Q: The target is a bacterial Pleckstrin homology domain-containing protein from Bacillota: MGRKVLFTEEALILKLTGALSLFALKKEIRIPYKAIEDAFVGYFKAPMWMLKMPGTAIPLLNIYEGTFRYRKEWYFLSYEHKVPLVNLELDGSQKYKHIIFEMQNPQEILDELSKRL

The starting binder is an antibody Fv: VH: EVQLVESGGGLVQPGGSLRLSCAASGFIYSIFKAHWVRQAPGKGLEWVSAIYVNSGKTYYADSVKGRFTISRDNSKNTLYLQMNSLRAEDTAVYYCARAHFDEPVPYPTTHVWGQGTLVTVSS VL: DIQMTQSPSSLSASVGDRVTITCQASQDVSYRLNWYQQKPGKAPKLLIYDTDIRQTGVPSRFSGSGSGTDFTFTISSLQPEDIATYYCQQTESNPRTFGQGTKVEIK

The two are predicted to dock like this:
């Protein structure tokens, strides 16, 4: 099961493979660097009333995969553990306002991204 | 616990310049948004500027745009506000405010304000 | 710019009273609305962010509600230490404008 991040000239691409792509009903997300308002490594707790549209949520296991709606904003979530996550806040030009995903080394992702912002 | 300390305020003549600093003390796990907010004597709060620390994007109130510059140093523990072409209406206490994580555990985000530094612009 | 209008400008209440402050935005700010407390001679302190989420360490007597353009801040049982000026701030768009403030005093 895996998440991969590719850094192209113009965009970050988050790829989901194996069961993650099935749970999220999505194989990849392209995120233009110019659409990224801010990025950070930090914790996220999904609100109780977050609507699944579509995706997989198993709150007792802290598993969230796919597209969610909360307070007029679209979230893409892809994580299974209570660990620091990559958080991307976007500028409103994209469907998602928030993209939040787990990586083995999230600070390495943030460091690579900062070179392109 | 994290504390913010502003410095660099003082008395300056119109047209002059000052640079305000905001130093953080205490352990900081991760830093993101930072702001300057000011309050003229006897008046309400006015948002001045923000920097999104990791993207580096900056924003300014119209009243200061072109005259003030927000920045941070490479240590990521100090925030600056360079104020040029100062006017009497810039007289205020200037506060910095930051959001950050104190520890690498699932704790709520902490929002902290400094105690402020007074800038007086008068001839 | 989004203008924020607070009501009332000031109020006096007795210890134990329920206090309500409203904040109206000139445009839809979704749920991006914060409440701050500023005691005399002190820096502002964030109490509530994103409409209704209390900052760590803030007593449960403080609460917020609303969405869009109309927001409410409530102190369920006023305490002597709650004497302060309270501000709302929208954080949906820059500039992140504040309301003009509401001064709360004890009768």

Where do they meet?

A: The heavy chain (HC) covers the target strand from E37 to G42 and reaches Y43 and E89. The light chain (LC) meets target R71, K72 and E73. Binder residues carry HC or LC, unmarked residues are the target's, and numbering is sequential along each chain. The structures, and every judgment of whether binding rises, falls or holds, are computed rather than measured. Each candidate is made from and compared with the reference, the best design so far.

Q: What does S to H at LC position 30 do?

A: It makes binding less likely, by the model. Histidine rests against K72 but gives up serine's hydrogen bond to the R71 backbone, apparently a poor trade.

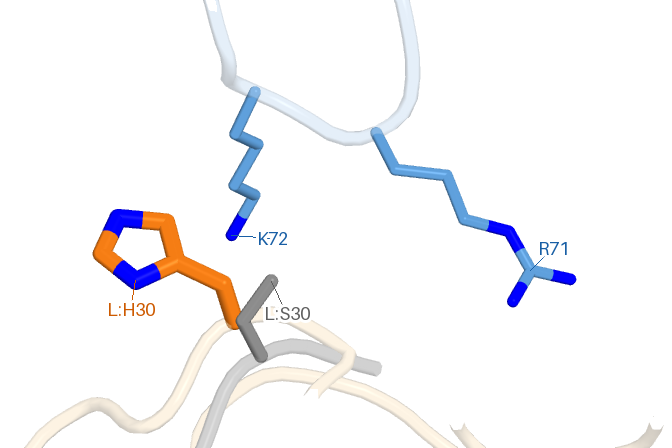
LC S to H at position 30 near target R71 and K72, with the old side chain gray, the new orange and target residues blue. These views use one predicted model apiece and draw its polar contacts as dashes; the text follows the consensus of the predictions, so the two can differ.

Q: And D to G at LC position 28?

A: The model finds this candidate less likely to bind. Glycine has no side chain to keep the salt bridge with K72, which probably explains the drop.

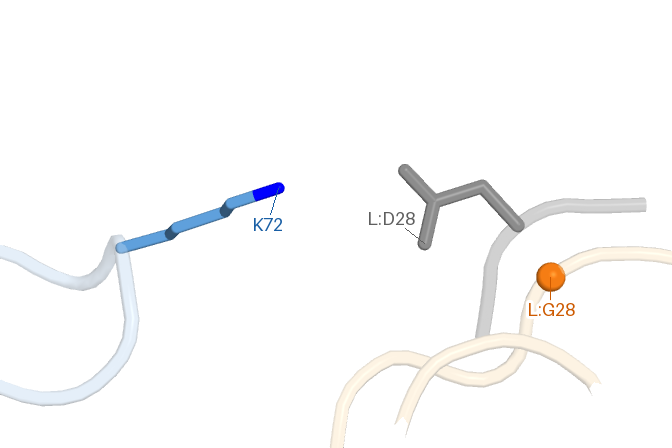
LC D to G at position 28, beside target K72.

Q: What about Y to W at LC position 31?

A: Binding is predicted to be far less likely. Tyrosine lies against R71; tryptophan also touches E73, but the binder shifts and loses HC hydrogen bonds to V41 and Y43. The larger ring may fit poorly.

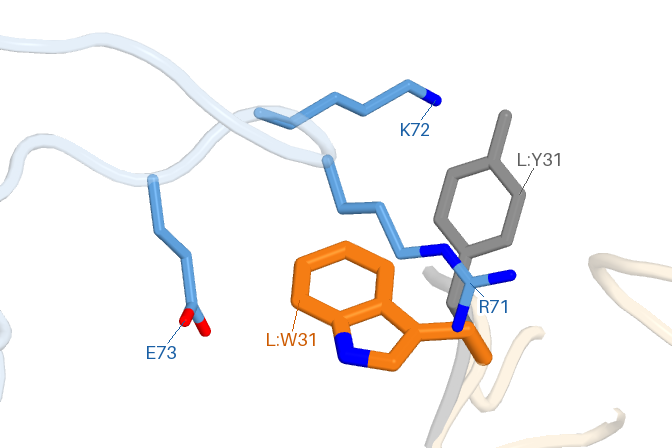
LC Y to W at position 31, with target R71, K72 and E73.

Q: F to I at HC position 32?

A: The modelled chance of binding is about the same, so the reference stays. Both hydrophobic side chains contact F40, while hydrogen bonds elsewhere are gained and lost.

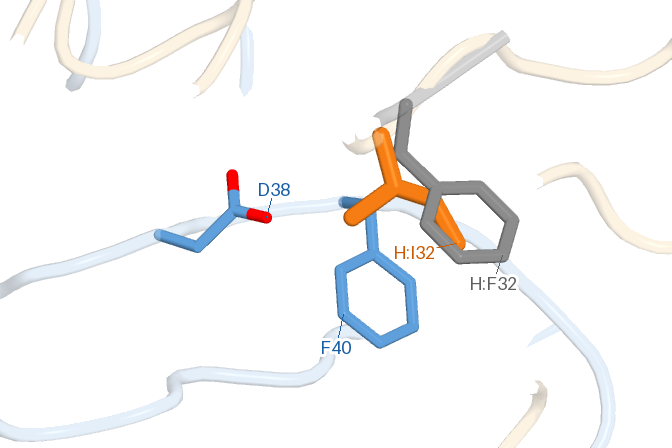
HC F to I at position 32, near target D38 and F40.

Q: Y to R at HC position 59, with Y to D at LC position 31?

A: This pair is far less likely to bind, by the model. HC Y59 hydrogen-bonds to E37 and LC Y31 leans on R71. The new charges look complementary, but no reliable pose emerges to show what either does.

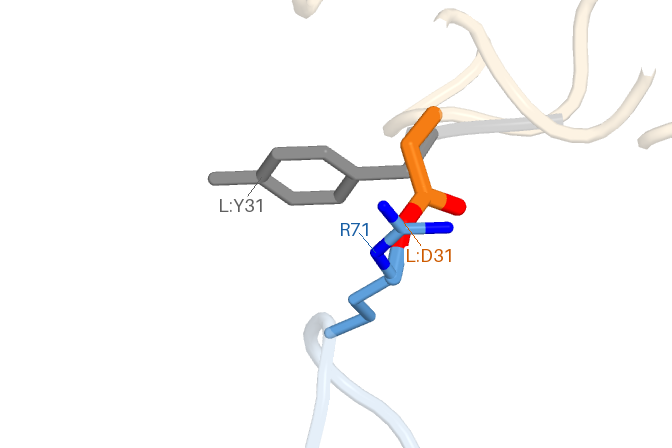
LC Y to D at position 31, beside target R71.

Q: F to Y at HC position 32, plus Y to V at HC position 52?

A: Together they lower the predicted likelihood of binding. HC Y32 keeps F40 and adds D38, but HC V52 loses the old ring's contacts with E37 and D38. The binder moves, and nearby hydrogen bonds to the target backbone disappear.

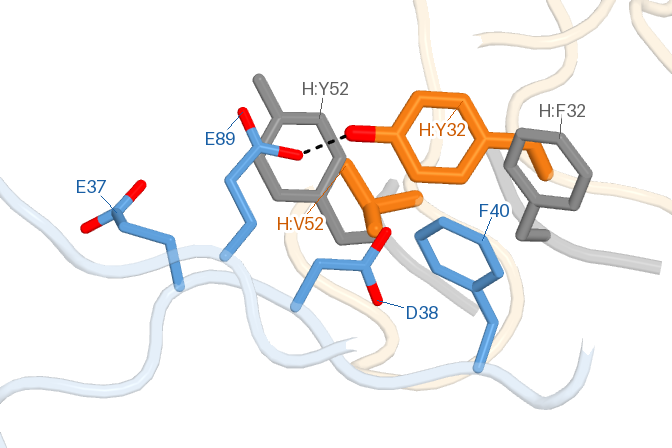
HC F to Y at position 32 and Y to V at position 52, with target E37, D38, F40 and E89.

Q: F to L at HC position 101, with Y to R at LC position 31?

A: The model rates binding far less likely. In the reference, HC F101 covers F40, G42 and Y43, and LC Y31 meets R71. The candidate's placement is too uncertain for contacts to explain the result.

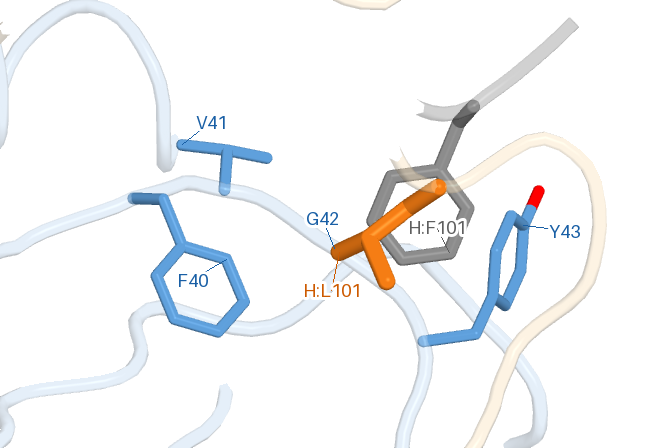
HC F to L at position 101, overlaid on the earlier pose, with target F40 through Y43.

Q: F to R at HC position 32?

A: This candidate is more likely to bind, by the model, and becomes the reference. Arginine retains the F40 contact and adds a salt bridge with D38 as the binder repositions. Since isoleucine makes little difference here, the charge is a plausible cause.

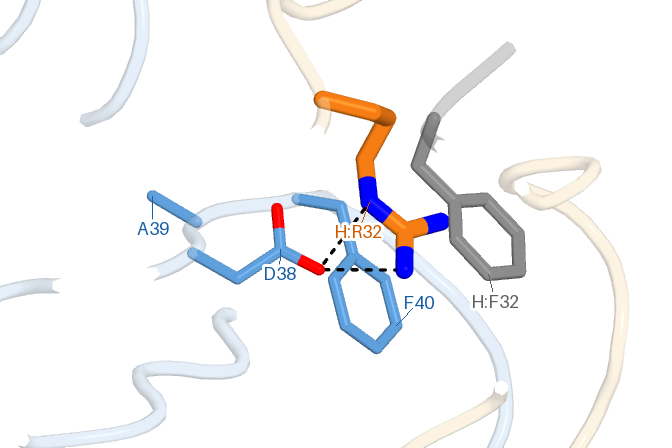
HC F to R at position 32, with target D38, A39 and F40.

Q: Y to E at LC position 31, and R to Y at LC position 32?

A: Predicted binding becomes far less likely. LC E31 still touches R71, but LC Y32 only grazes the target where arginine forms a salt bridge with E73, and the pose changes. Either substitution could be responsible.

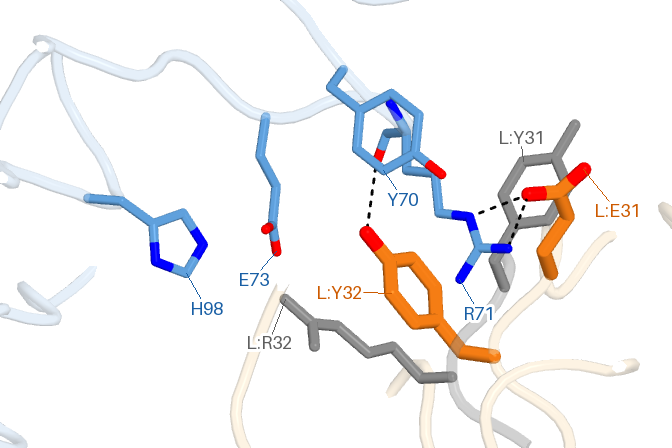
LC Y to E at position 31 and R to Y at position 32, near target R71, E73 and H98.

Q: K to Y at HC position 57, with D to N at LC position 28?

A: By the model, this one is far less likely to bind. The substitutions remove the charges that pair with D91 and K72, respectively. That may be the cause, though there is no dependable pose to check.

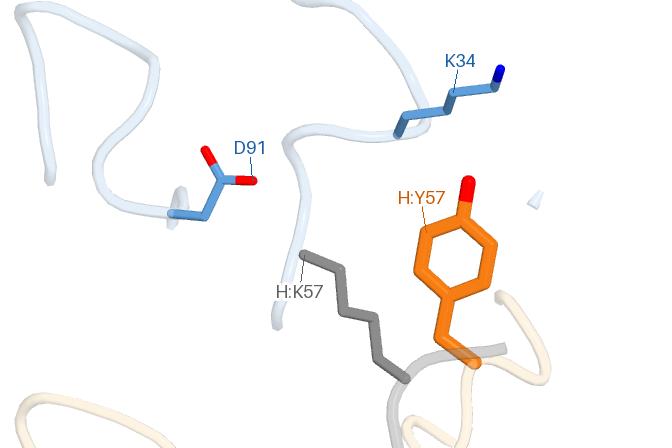
HC K to Y at position 57, with target K34 and D91.

Q: I to T at HC position 28?

A: The prediction is essentially unchanged, and isoleucine stays. It has no stable target contact, and threonine only brushes Q107.

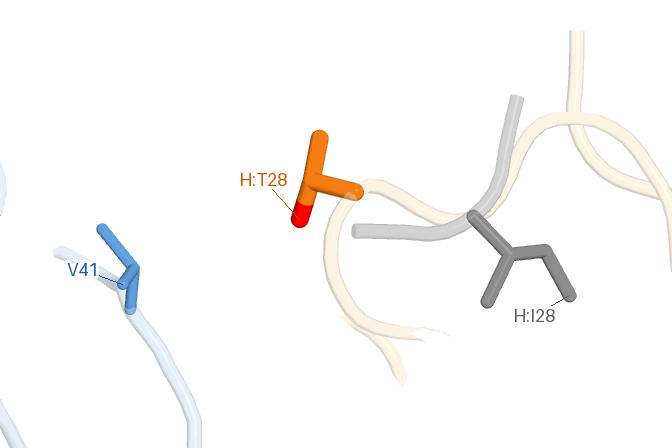
HC I to T at position 28, near target V41.

Q: V to A at HC position 53?

A: Binding is about as likely in the model, so valine remains. Alanine loses packing against E37 and L117, but keeps the D38 contact and the backbone hydrogen bond with E37, which may matter more.

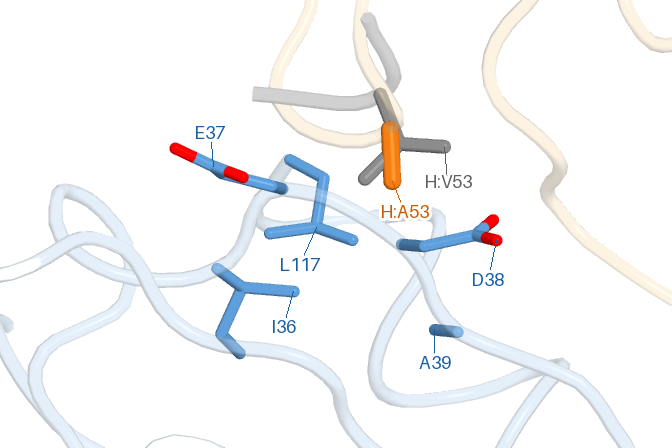
HC V to A at position 53, with target E37, D38 and L117.

Q: N to V at HC position 54, with Y to R at LC position 31?

A: The computed chance of binding falls steeply. HC V54 settles on A39, where asparagine has only glancing contacts nearby. LC R31 still meets R71, but now like charges sit together. Repulsion may contribute, as the binder shifts and LC D28 loses its salt bridge with K72.

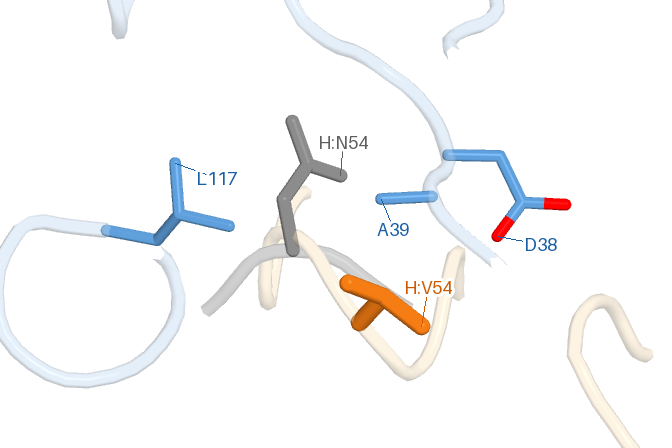
HC N to V at position 54, with the old binder overlaid on the new pose, near target D38, A39 and L117.

Q: I to H at HC position 31?

A: The model sees no real difference, and the reference holds. Both side chains merely skim the target. The pose moves, with HC R32 replacing HC K33 as the partner of E89.

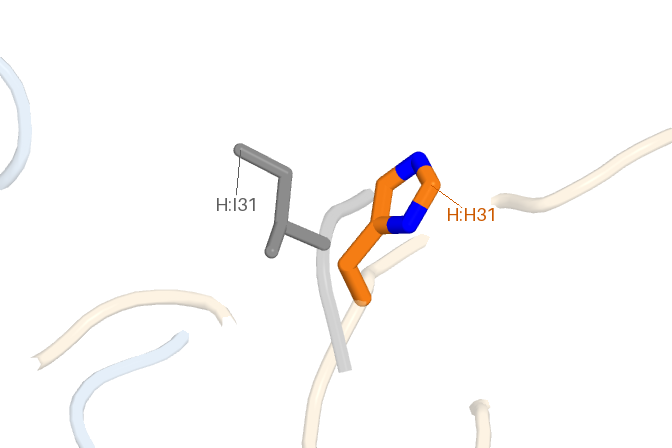
HC I to H at position 31, with the old binder overlaid on the new pose and no target residue close enough to draw.

Q: Y to D at HC position 107, and Y to L at LC position 31?

A: These leave the design far less likely to bind, by the model. HC D107, like the tyrosine, hardly reaches E89. LC L31 contacts K72 as well as R71, but the binder shifts and the LC D28 salt bridge breaks. The two effects cannot be separated.

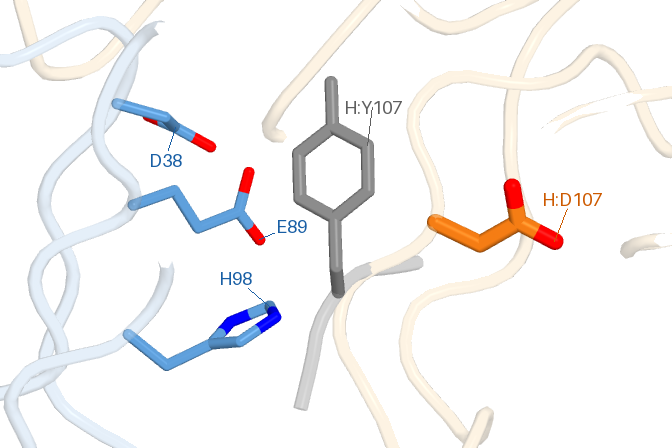
HC Y to D at position 107, with target D38, E89 and H98.

Q: R to V at HC position 32, with D to E at LC position 52?

A: Binding is far less likely in the prediction. Valine cannot keep arginine's salt bridge with D38, and glutamate lengthens the side chain paired with R71. Without a trustworthy pose, the cause stays uncertain.

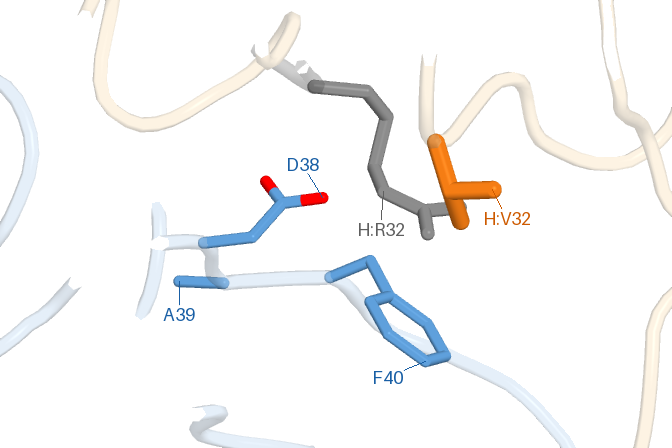
HC R to V at position 32, near target D38, A39 and F40.

Q: Y to A at HC position 52, plus P to R at HC position 108?

A: The model finds this candidate more likely to bind, making it the reference. HC A52 still touches E37, while HC R108 has no lasting contact in place of proline's faint one with F40. HC K57 gains a salt bridge with E37, and HC N54 a hydrogen bond to the target's Y33 backbone. Alanine may give that loop room, but neither substitution is tested alone.

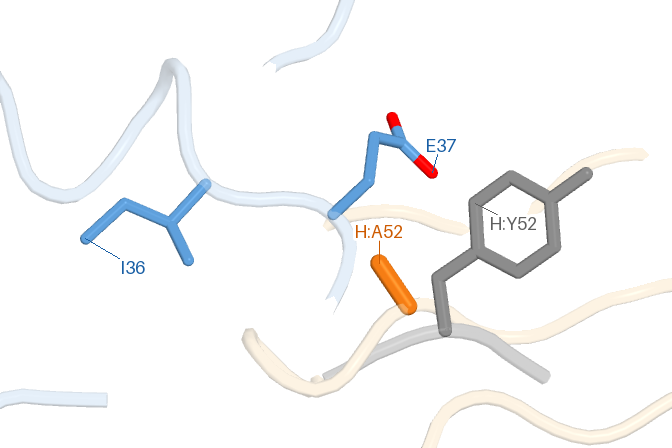
HC Y to A at position 52, beside target I36 and E37.

Q: Which design comes out best overall?

A: That one, which is far more likely to bind than the start, by the model. It carries three HC substitutions: F to R at position 32, Y to A at position 52 and P to R at position 108. Its sequence is: VH: EVQLVESGGGLVQPGGSLRLSCAASGFIYSIRKAHWVRQAPGKGLEWVSAIAVNSGKTYYADSVKGRFTISRDNSKNTLYLQMNSLRAEDTAVYYCARAHFDEPVPYRTTHVWGQGTLVTVSS VL: DIQMTQSPSSLSASVGDRVTITCQASQDVSYRLNWYQQKPGKAPKLLIYDTDIRQTGVPSRFSGSGSGTDFTFTISSLQPEDIATYYCQQTESNPRTFGQGTKVEIK

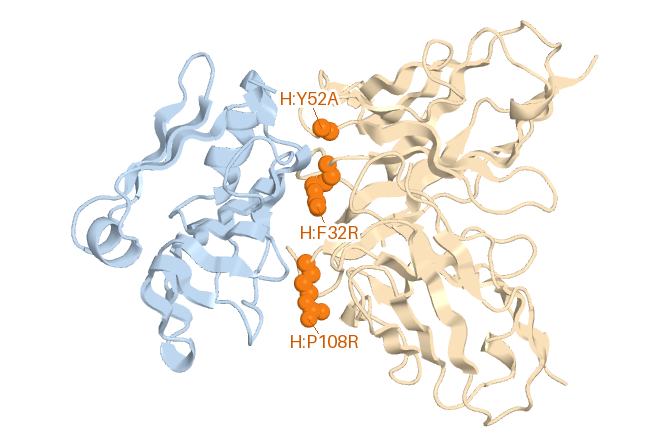
The final complex, with the target pale blue, the binder pale orange and side chains that differ from the start as orange spheres.

Q: What does this target want from a binder?

A: The predictions favor positive side chains facing its acidic patch: HC R32 spanning D38 and F40, HC K33 at E89, and HC K57 at E37 and D91. Backbone hydrogen bonds join HC V53 to E37 and HC Y107 to Y43. Alanine at HC position 52 is favored alongside HC R108, although valine there, in a different pairing, is not.

Around R71, K72 and E73, they favor the opposite charges of LC D52, LC D28 and LC R32, with LC S30 hydrogen-bonding to the backbone and LC Y31 against R71. They argue against removing those charges or that hydrogen bond, and against replacing LC Y31: every candidate lacking it is predicted to be far less likely to bind, though only tryptophan is tested alone.